# Antibody Fv substitutions against a Flavobacteriaceae thioesterase

The target is a thioesterase from a Flavobacteriaceae bacterium, possibly a single domain of it: MVEFQNKTKLRVRYGETDQMGIVHHSEYINYLEIARIEYLRIRGMSYQELENQGYGLPVVSIDIDYKKPAKYDDELTLFTSLIETGRCKLLFETVIKNKEGDLVCRAKVTLVCVKLNLFKPTALPDFLLSLIQ

The starting antibody Fv: VH: DVQLQESGPSLVKPSQTLSLTCSVTGDSVERGIWSWIRKFPGNRLEYMGYVDFWGEAYYNPSLKSRISITRDTSKNQYYLDLNSVTTEDTATYYCANYVLSYWGQGTLVTVSA VL: DIVLTQSPATLSVTPGNSVSLSCRASQSVKQLLHWYQQKSHESPRLLIKFAAILASGIPSRFSGSGSGTDFTLSINSVETEDFGMYFCQQGNSLPVTFGGGTKLEIK

Folding the sequences together gives this model.
Amino acid sequence: MVEFQNKTKLRVRYGETDQMGIVHHSEYINYLEIARIEYLRIRGMSYQELENQGYGLPVVSIDIDYKKPAKYDDELTLFTSLIETGRCKLLFETVIKNKEGDLVCRAKVTLVCVKLNLFKPTALPDFLLSLIQ
Amino acid sequence: DVQLQESGPSLVKPSQTLSLTCSVTGDSVERGIWSWIRKFPGNRLEYMGYVDFWGEAYYNPSLKSRISITRDTSKNQYYLDLNSVTTEDTATYYCANYVLSYWGQGTLVTVSA
Amino acid sequence: DIVLTQSPATLSVTPGNSVSLSCRASQSVKQLLHWYQQKSHESPRLLIKFAAILASGIPSRFSGSGSGTDFTLSINSVETEDFGMYFCQQGNSLPVTFGGGTKLEIK
Repeated sequence: MVEFQNKTKLRVRYGETDQMGIVHHSEYINYLEIARIEYLRIRGMSYQELENQGYGLPVVSIDIDYKKPAKYDDELTLFTSLIETGRCKLLFETVIKNKEGDLVCRAKVTLVCVKLNLFKPTALPDFLLSLIQ
Repeated sequence: DVQLQESGPSLVKPSQTLSLTCSVTGDSVERGIWSWIRKFPGNRLEYMGYVDFWGEAYYNPSLKSRISITRDTSKNQYYLDLNSVTTEDTATYYCANYVLSYWGQGTLVTVSA
Repeated sequence: DIVLTQSPATLSVTPGNSVSLSCRASQSVKQLLHWYQQKSHESPRLLIKFAAILASGIPSRFSGSGSGTDFTLSINSVETEDFGMYFCQQGNSLPVTFGGGTKLEIK
């Protein structure tokens, strides 16, 4: 299969904003989660299915740059790529743009693969490697 | 819950263009990758191609330049055009998502004079 | 193109017995091998994905195994609703290809 960048759309809800209708910086963490969940889902593996196989992908670090504010009712597009695969780690990059094409946010998210019953890092399972390569 | 439904003519004459529509509900055509598959008499399945997030298509080389897959995001639909059909194109045509986990009901298209 | 060869072409079984269906790939497809059921006048239904992962809503009597070139779908204690066609499909290389199918019929 040809590797592709994921594209996910969402609309900013009122509850995600302050009195001036500006998205609180912490809400971007939730947008990043949506982005990587959808990255796997379109490739045939939901996070729930991964957990049913005994694996988790906890976040170990996030590097995020806020470039332009987003407002209530904005339509945002999240462009997500898997830019590095280690033995136990995944590095996602998500770029968020508004409908005008302005860069709103850029982030890198590092996940580690763990066996849920041990809570220990483990090598990425073969079925996961097969779907991301 | 994603649902896909094929529509179009059930009878097409040789040398004409077969044109089908897939209507998608429960998801946005713009946010996905969408496929066409056909099943010939005798149970042989053939993957025809897909249209991606950017409106770019992949086509099975077996169909050469006869195939076009396009989309209209404002109608939440995507389309199959197969040119210069022969009786060998008689099949049940399915639309499906990228990983083939959701399928339409299928529509039988007969190519006959 | 990657050729998927399914065997047997037809399998006759008495309900309650267990069966195994084979799919062999002409070259490695890793674990990107999926199984479908298709009954008369219905769309294909995904049973098993990534060789061994049961799809949502599929009974646990279905299971899959294999990696690389040799894959097996197993049905433990076949039920009358299980009769129909079974197809394997590889997603490792374009074009996506399907096996020729195994017909599961009542003995």

The site spans the target's N-terminal stretch (M1 to K9), the region from I42 to Q53, and the C-terminal end from D126 onward. Antibody residues are marked VH or VL and numbered sequentially along each chain; unmarked residues belong to the target.

All structures and binding effects here come from a computer model, not from measurement. Each step modifies the parent, meaning the best design so far, and only an improvement replaces it.

## Step 1: VH V99Y

VH V99, in CDR-H3, rests against R43 and G44. What does a tyrosine do here?

Result: The substitution is predicted to weaken binding greatly and is dropped. The model cannot place the variant with confidence, so no new contacts can be read. The ring may be too bulky for this spot.

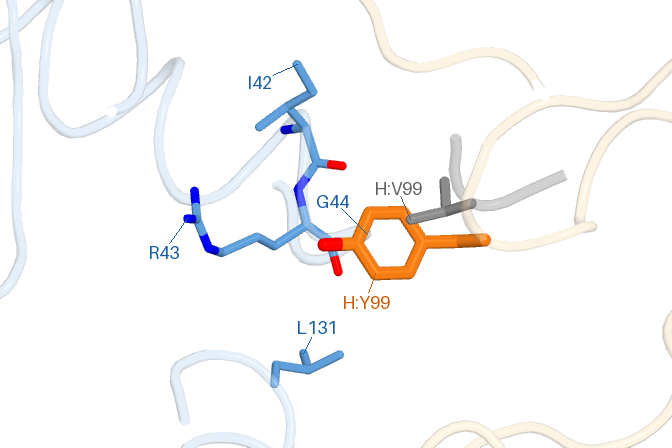
VH V99Y near I42, R43, G44 and L131, with the old side chain gray, the new one orange and target residues blue. Each close-up shows one of several predicted models, with close polar atoms joined by dashes; a bond that most other predictions lack is treated as absent in the text.

## Step 2: VH W54Q and VL L32A

VH W54 in CDR-H2 only grazes Q5, while VL L32 in CDR-L1 packs on S130. How does the Fv fare with both made smaller?

Result: Computed binding goes up, and the pair is kept. Both new residues touch those same partners lightly, and VL F50 now reaches S130, though some contacts with M1 and M45 disappear. Large hydrophobic groups may be unnecessary beside these polar residues, but the two effects cannot be separated.

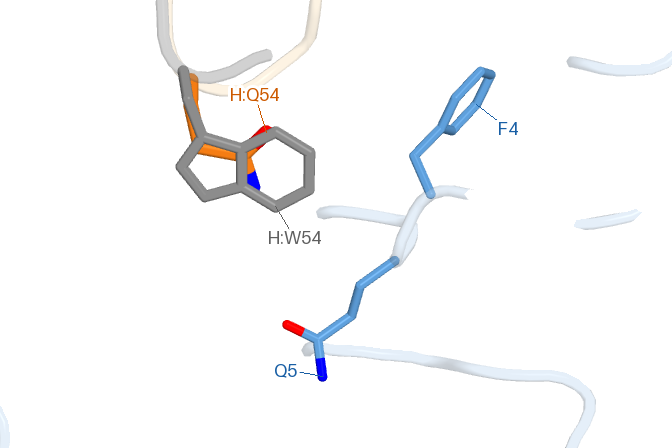
VH W54Q beside target F4 and Q5.

## Step 3: VH R31T

VH R31, in CDR-H1, brushes K7 and I42. What follows from a short, neutral threonine?

Result: Predicted affinity is higher, giving a new parent. VH T31 packs on K7 and K9, and VL N92 gains a hydrogen bond to Q133. Removing a positive charge beside these lysines probably relieves repulsion.

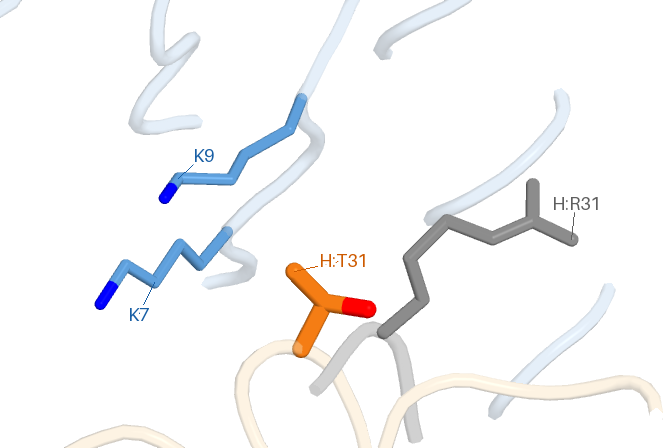
VH R31T with target K7 and K9.

## Step 4: VL N92S

VL N92, in CDR-L3, hydrogen-bonds to the terminal Q133. How does serine compare?

Result: The variant scores about level with the parent, which stays. VL S92 makes no lasting target contact, suggesting that this link to the chain's end contributes little.

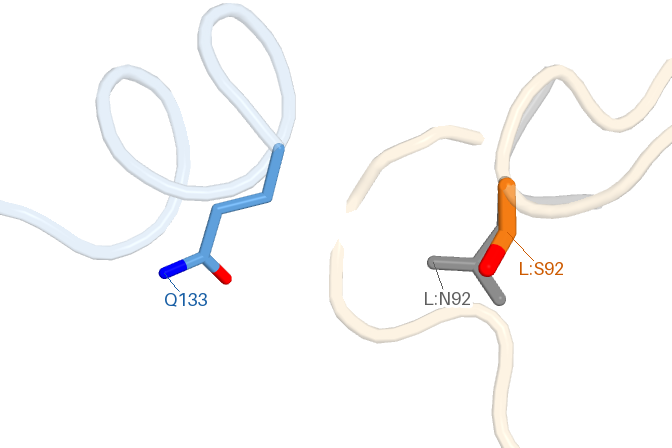
VL N92S near target Q133.

## Step 5: VH I33S

VH I33, in CDR-H1, lies against the ring of F4. What happens with a small polar residue?

Result: The change is predicted to diminish binding and is discarded. VH S33 leaves F4 and just skims I42, so the likely cost is lost hydrophobic packing.

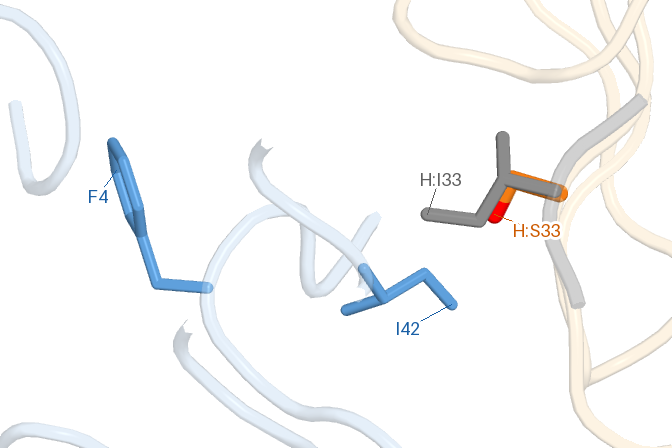
VH I33S with target F4 and I42.

## Step 6: VH F53M

VH F53, in CDR-H2, packs along Q5, N6 and K7. What if methionine replaces the ring?

Result: This design scores above the parent and succeeds it. VH M53 packs on N6, K7 and I42 and forms a hydrogen bond to K7 through its backbone, while VH Q54 bonds to the backbone of Q5. A flexible side chain may let the loop settle against the target strand.

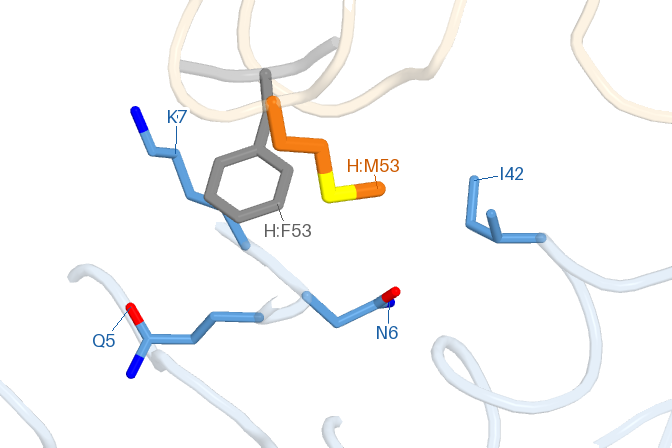
VH F53M among target Q5, N6, K7 and I42.

## Step 7: VH T31S/Y98F/V99I and VL F50L

VH T31 contacts K7 and K9, VH Y98 contacts F4, and VH V99 meets R43 and G44. VL F50, in CDR-L2, covers G44, F127, S130 and L131. What do these fairly conservative substitutions do together?

Result: Computed binding goes down, and none is kept. VH S31 loosens from the lysines, VH F98 moves to M1, VH I99 keeps the same partners, and VL L50 retains only F127. Thinner packing is a plausible cause, though no single substitution can be blamed.

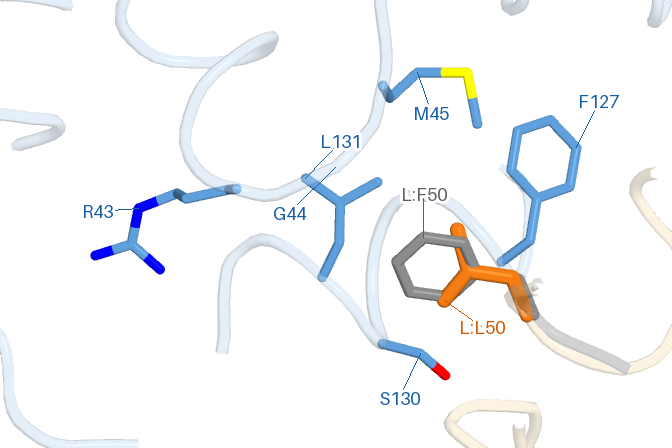
VL F50L with target R43, G44, M45, F127, S130 and L131.

## Step 8: VH I33V/V99A and VL K30R/G91S

VH I33 sits on F4, and VH V99 on R43 and G44. VL K30 grazes S130 and Q133, while VL G91 has no stable partner. What is the combined effect?

Result: The set is predicted to boost binding and is carried forward. VH V33 holds F4, VH A99 lightly touches I42 to G44, VL R30 hydrogen-bonds to Q133, and VL S91 stays out of contact. VH D52 gains packing on F4, VH Y98 on R43, and VL F50 on M45. The smaller VH side chains may let their neighbors approach, but the credit belongs to the group.

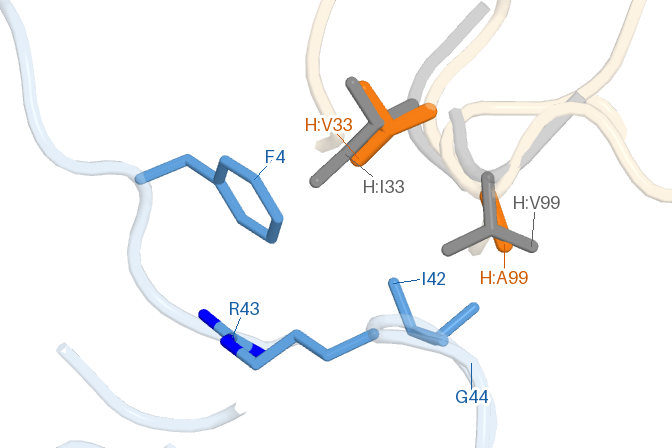
VH V99A and I33V with target F4, I42, R43 and G44.

## Step 9: VH G32S/Y50F and VL R30N/A32G

VH G32 skims I42, and VH Y50 hydrogen-bonds to the backbone of V2. VL R30 bonds to Q133, and VL A32 brushes S130. Where do these substitutions leave the design?

Result: Predicted affinity is essentially unchanged, so the parent remains. VH S32 still skims I42, while VH F50 and VL N30 give up the old hydrogen bonds. VL N30 packs on D126, the VL G32 backbone bonds to S130, and VL N92 regains Q133. Gains and losses may cancel.

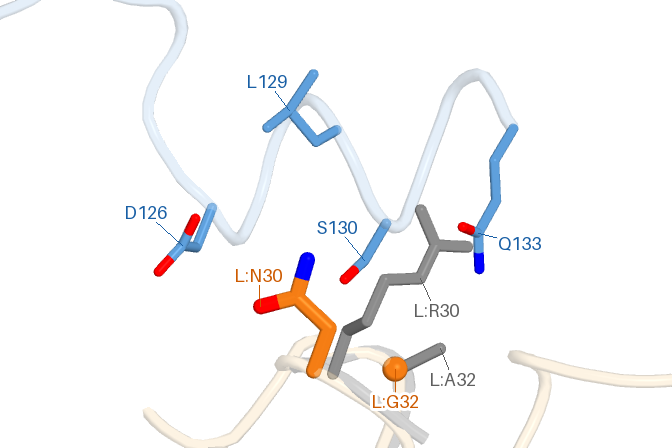
VL R30N/A32G near target D126, L129, S130 and Q133.

## Step 10: VH A99N

VH A99 lies loosely against I42, R43 and G44. What does an amide side chain do here?

Result: Computed binding holds about steady, and alanine stays. VH N99 hydrogen-bonds to the backbones of R41 and I42 and packs on G44, but VH Y98 loses R43. The new bonds may only repay that loss and the cost of shedding water.

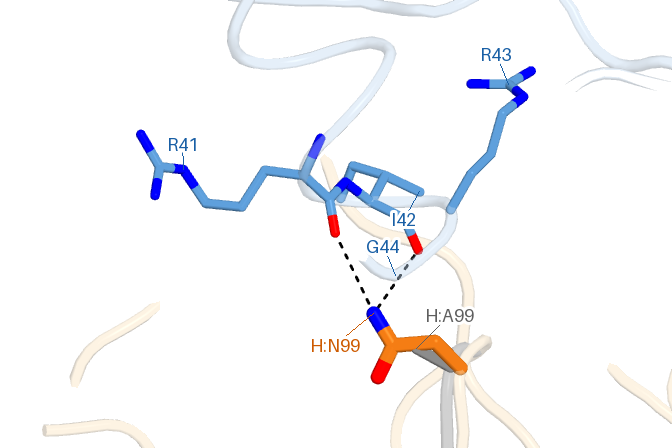
VH A99N with target R41, I42, R43 and G44.

## Step 11: VH E30Q/V33M/Q54N and VL L94M

VH E30 forms salt bridges with K7 and K9, VH V33 packs on F4, VH Q54 bonds to the Q5 backbone, and VL L94 rests on M1. How does replacing them together turn out?

Result: The variant scores far below the parent and is set aside. The pose shifts: VH Q30 offers only a hydrogen bond to K9, VH N54 grazes K7, and VL M94 disengages. VH M33 keeps F4, but VH D52 and Y98 lose it. Lost charge pairing and crowding near F4 are both possible causes.

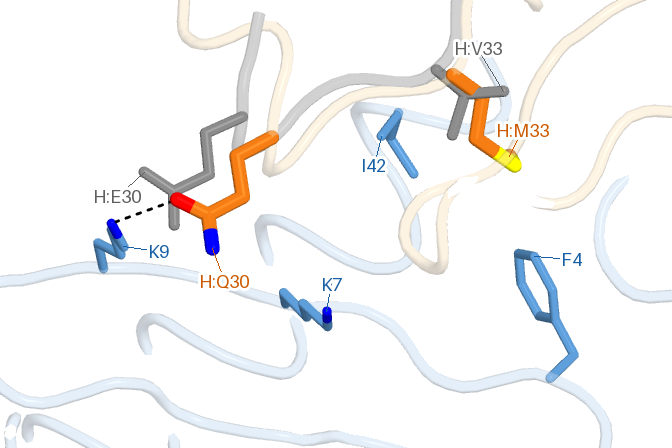
VH E30Q/V33M with target F4, K7, K9 and I42.

## Step 12: VH V33P and VL F50Y

VH V33 contacts F4, and VL F50 spans G44, M45, S130 and L131. What comes of a proline and an added hydroxyl?

Result: Predicted affinity is lower, so neither is adopted. VH P33 still meets F4, but VH T31 leaves the lysines. VL Y50 bonds to the R43 backbone while losing G44 and M45. Proline may distort CDR-H1, or the hydroxyl may displace the ring.

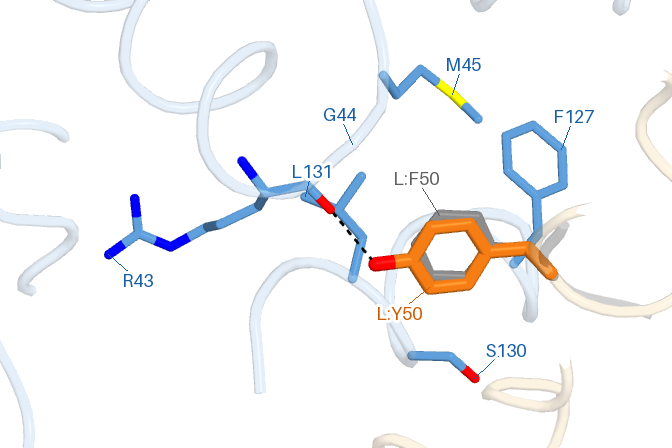
VL F50Y with target R43, G44, M45, F127, S130 and L131.

## Step 13: VH Y98R and VL A32L

VH Y98, in CDR-H3, packs on F4 and R43, and VL A32 lightly touches S130. What happens with arginine at the first and the original leucine at the second?

Result: The pair is predicted to weaken binding sharply and is not kept. VH R98 retains F4 but not R43. VL L32 packs on S130, while VL Q31 loses its packing on D126 and F127. Repulsion from R43, crowding by leucine, or both could be responsible.

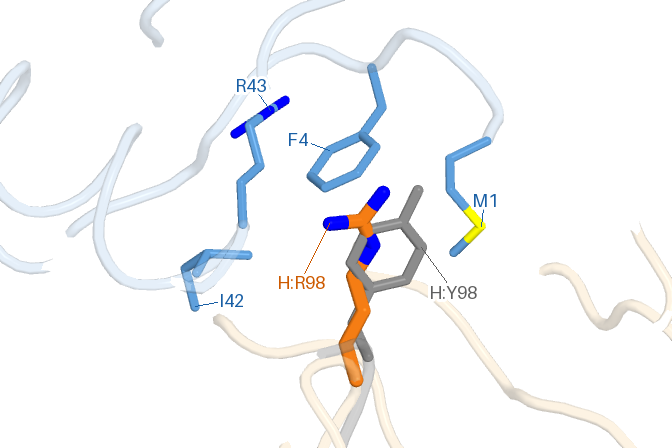
VH Y98R with target M1, F4, I42 and R43.

## Step 14: VL L94K

VL L94, in CDR-L3, packs on M1. How does lysine compare?

Result: It scores about the same as the parent, which is retained. VL K94 leaves M1 and grazes E3, while the backbones of VL A32 and S91 bond to S130 and Q133. The M1 contact appears replaceable.

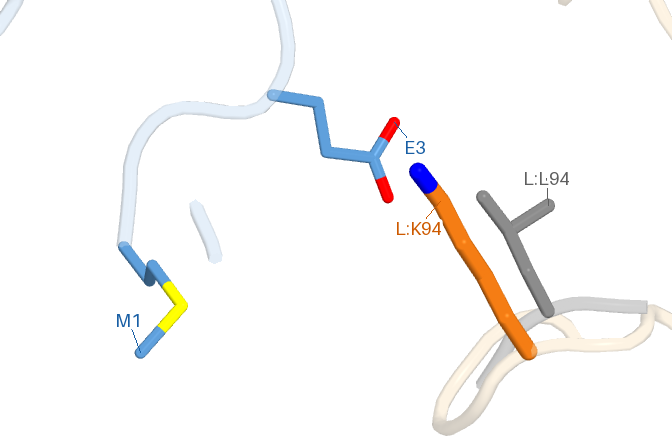
VL L94K near target M1 and E3.

## The final design

The best design comes from step 8 and carries VH R31T/I33V/F53M/W54Q/V99A and VL K30R/L32A/G91S. Its predicted affinity is far higher than that of the starting Fv, and its interface is modelled with confidence.

Final sequence: VH: DVQLQESGPSLVKPSQTLSLTCSVTGDSVETGVWSWIRKFPGNRLEYMGYVDMQGEAYYNPSLKSRISITRDTSKNQYYLDLNSVTTEDTATYYCANYALSYWGQGTLVTVSA VL: DIVLTQSPATLSVTPGNSVSLSCRASQSVRQALHWYQQKSHESPRLLIKFAAILASGIPSRFSGSGSGTDFTLSINSVETEDFGMYFCQQSNSLPVTFGGGTKLEIK

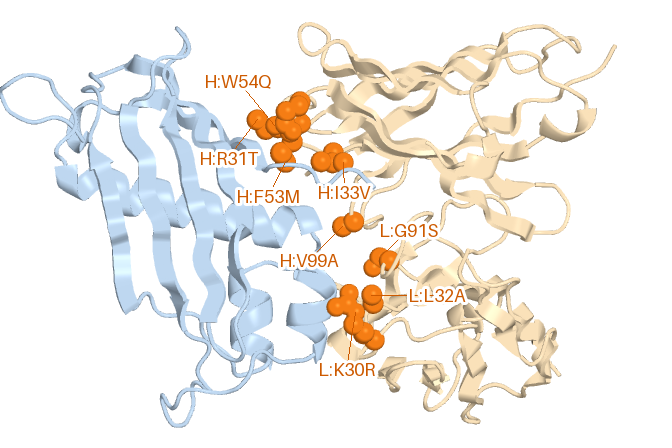
The final complex, with the target pale blue, the Fv pale orange and side chains that differ from the start as orange spheres.

## What this target wants

Around F4, the predictions favor a compact hydrophobic residue at VH 33, with tyrosine retained at VH 98. Beside K7 and K9 they favor acidic VH E30 and neutral VH T31, with flexible VH M53 and polar VH Q54 along the neighboring backbone. Facing I42 to G44, VH 99 suits a small side chain.

On the VL side, the best-scoring design keeps F50 across G44, M45 and L131, Q31 against D126 and F127, and a small residue at 32. VL K49, paired with E49, and VL I53, on Q53 and F127, also contribute contacts but are untested. VL 92 and 94, facing the target's termini, appear tolerant.

The predictions argue against a bulky ring at VH 99, serine at VH 33, and positive charge at VH 31 or, less certainly, VH 98. Extra hydrogen bonds alone do not reliably raise computed binding, especially when packing is lost to make them.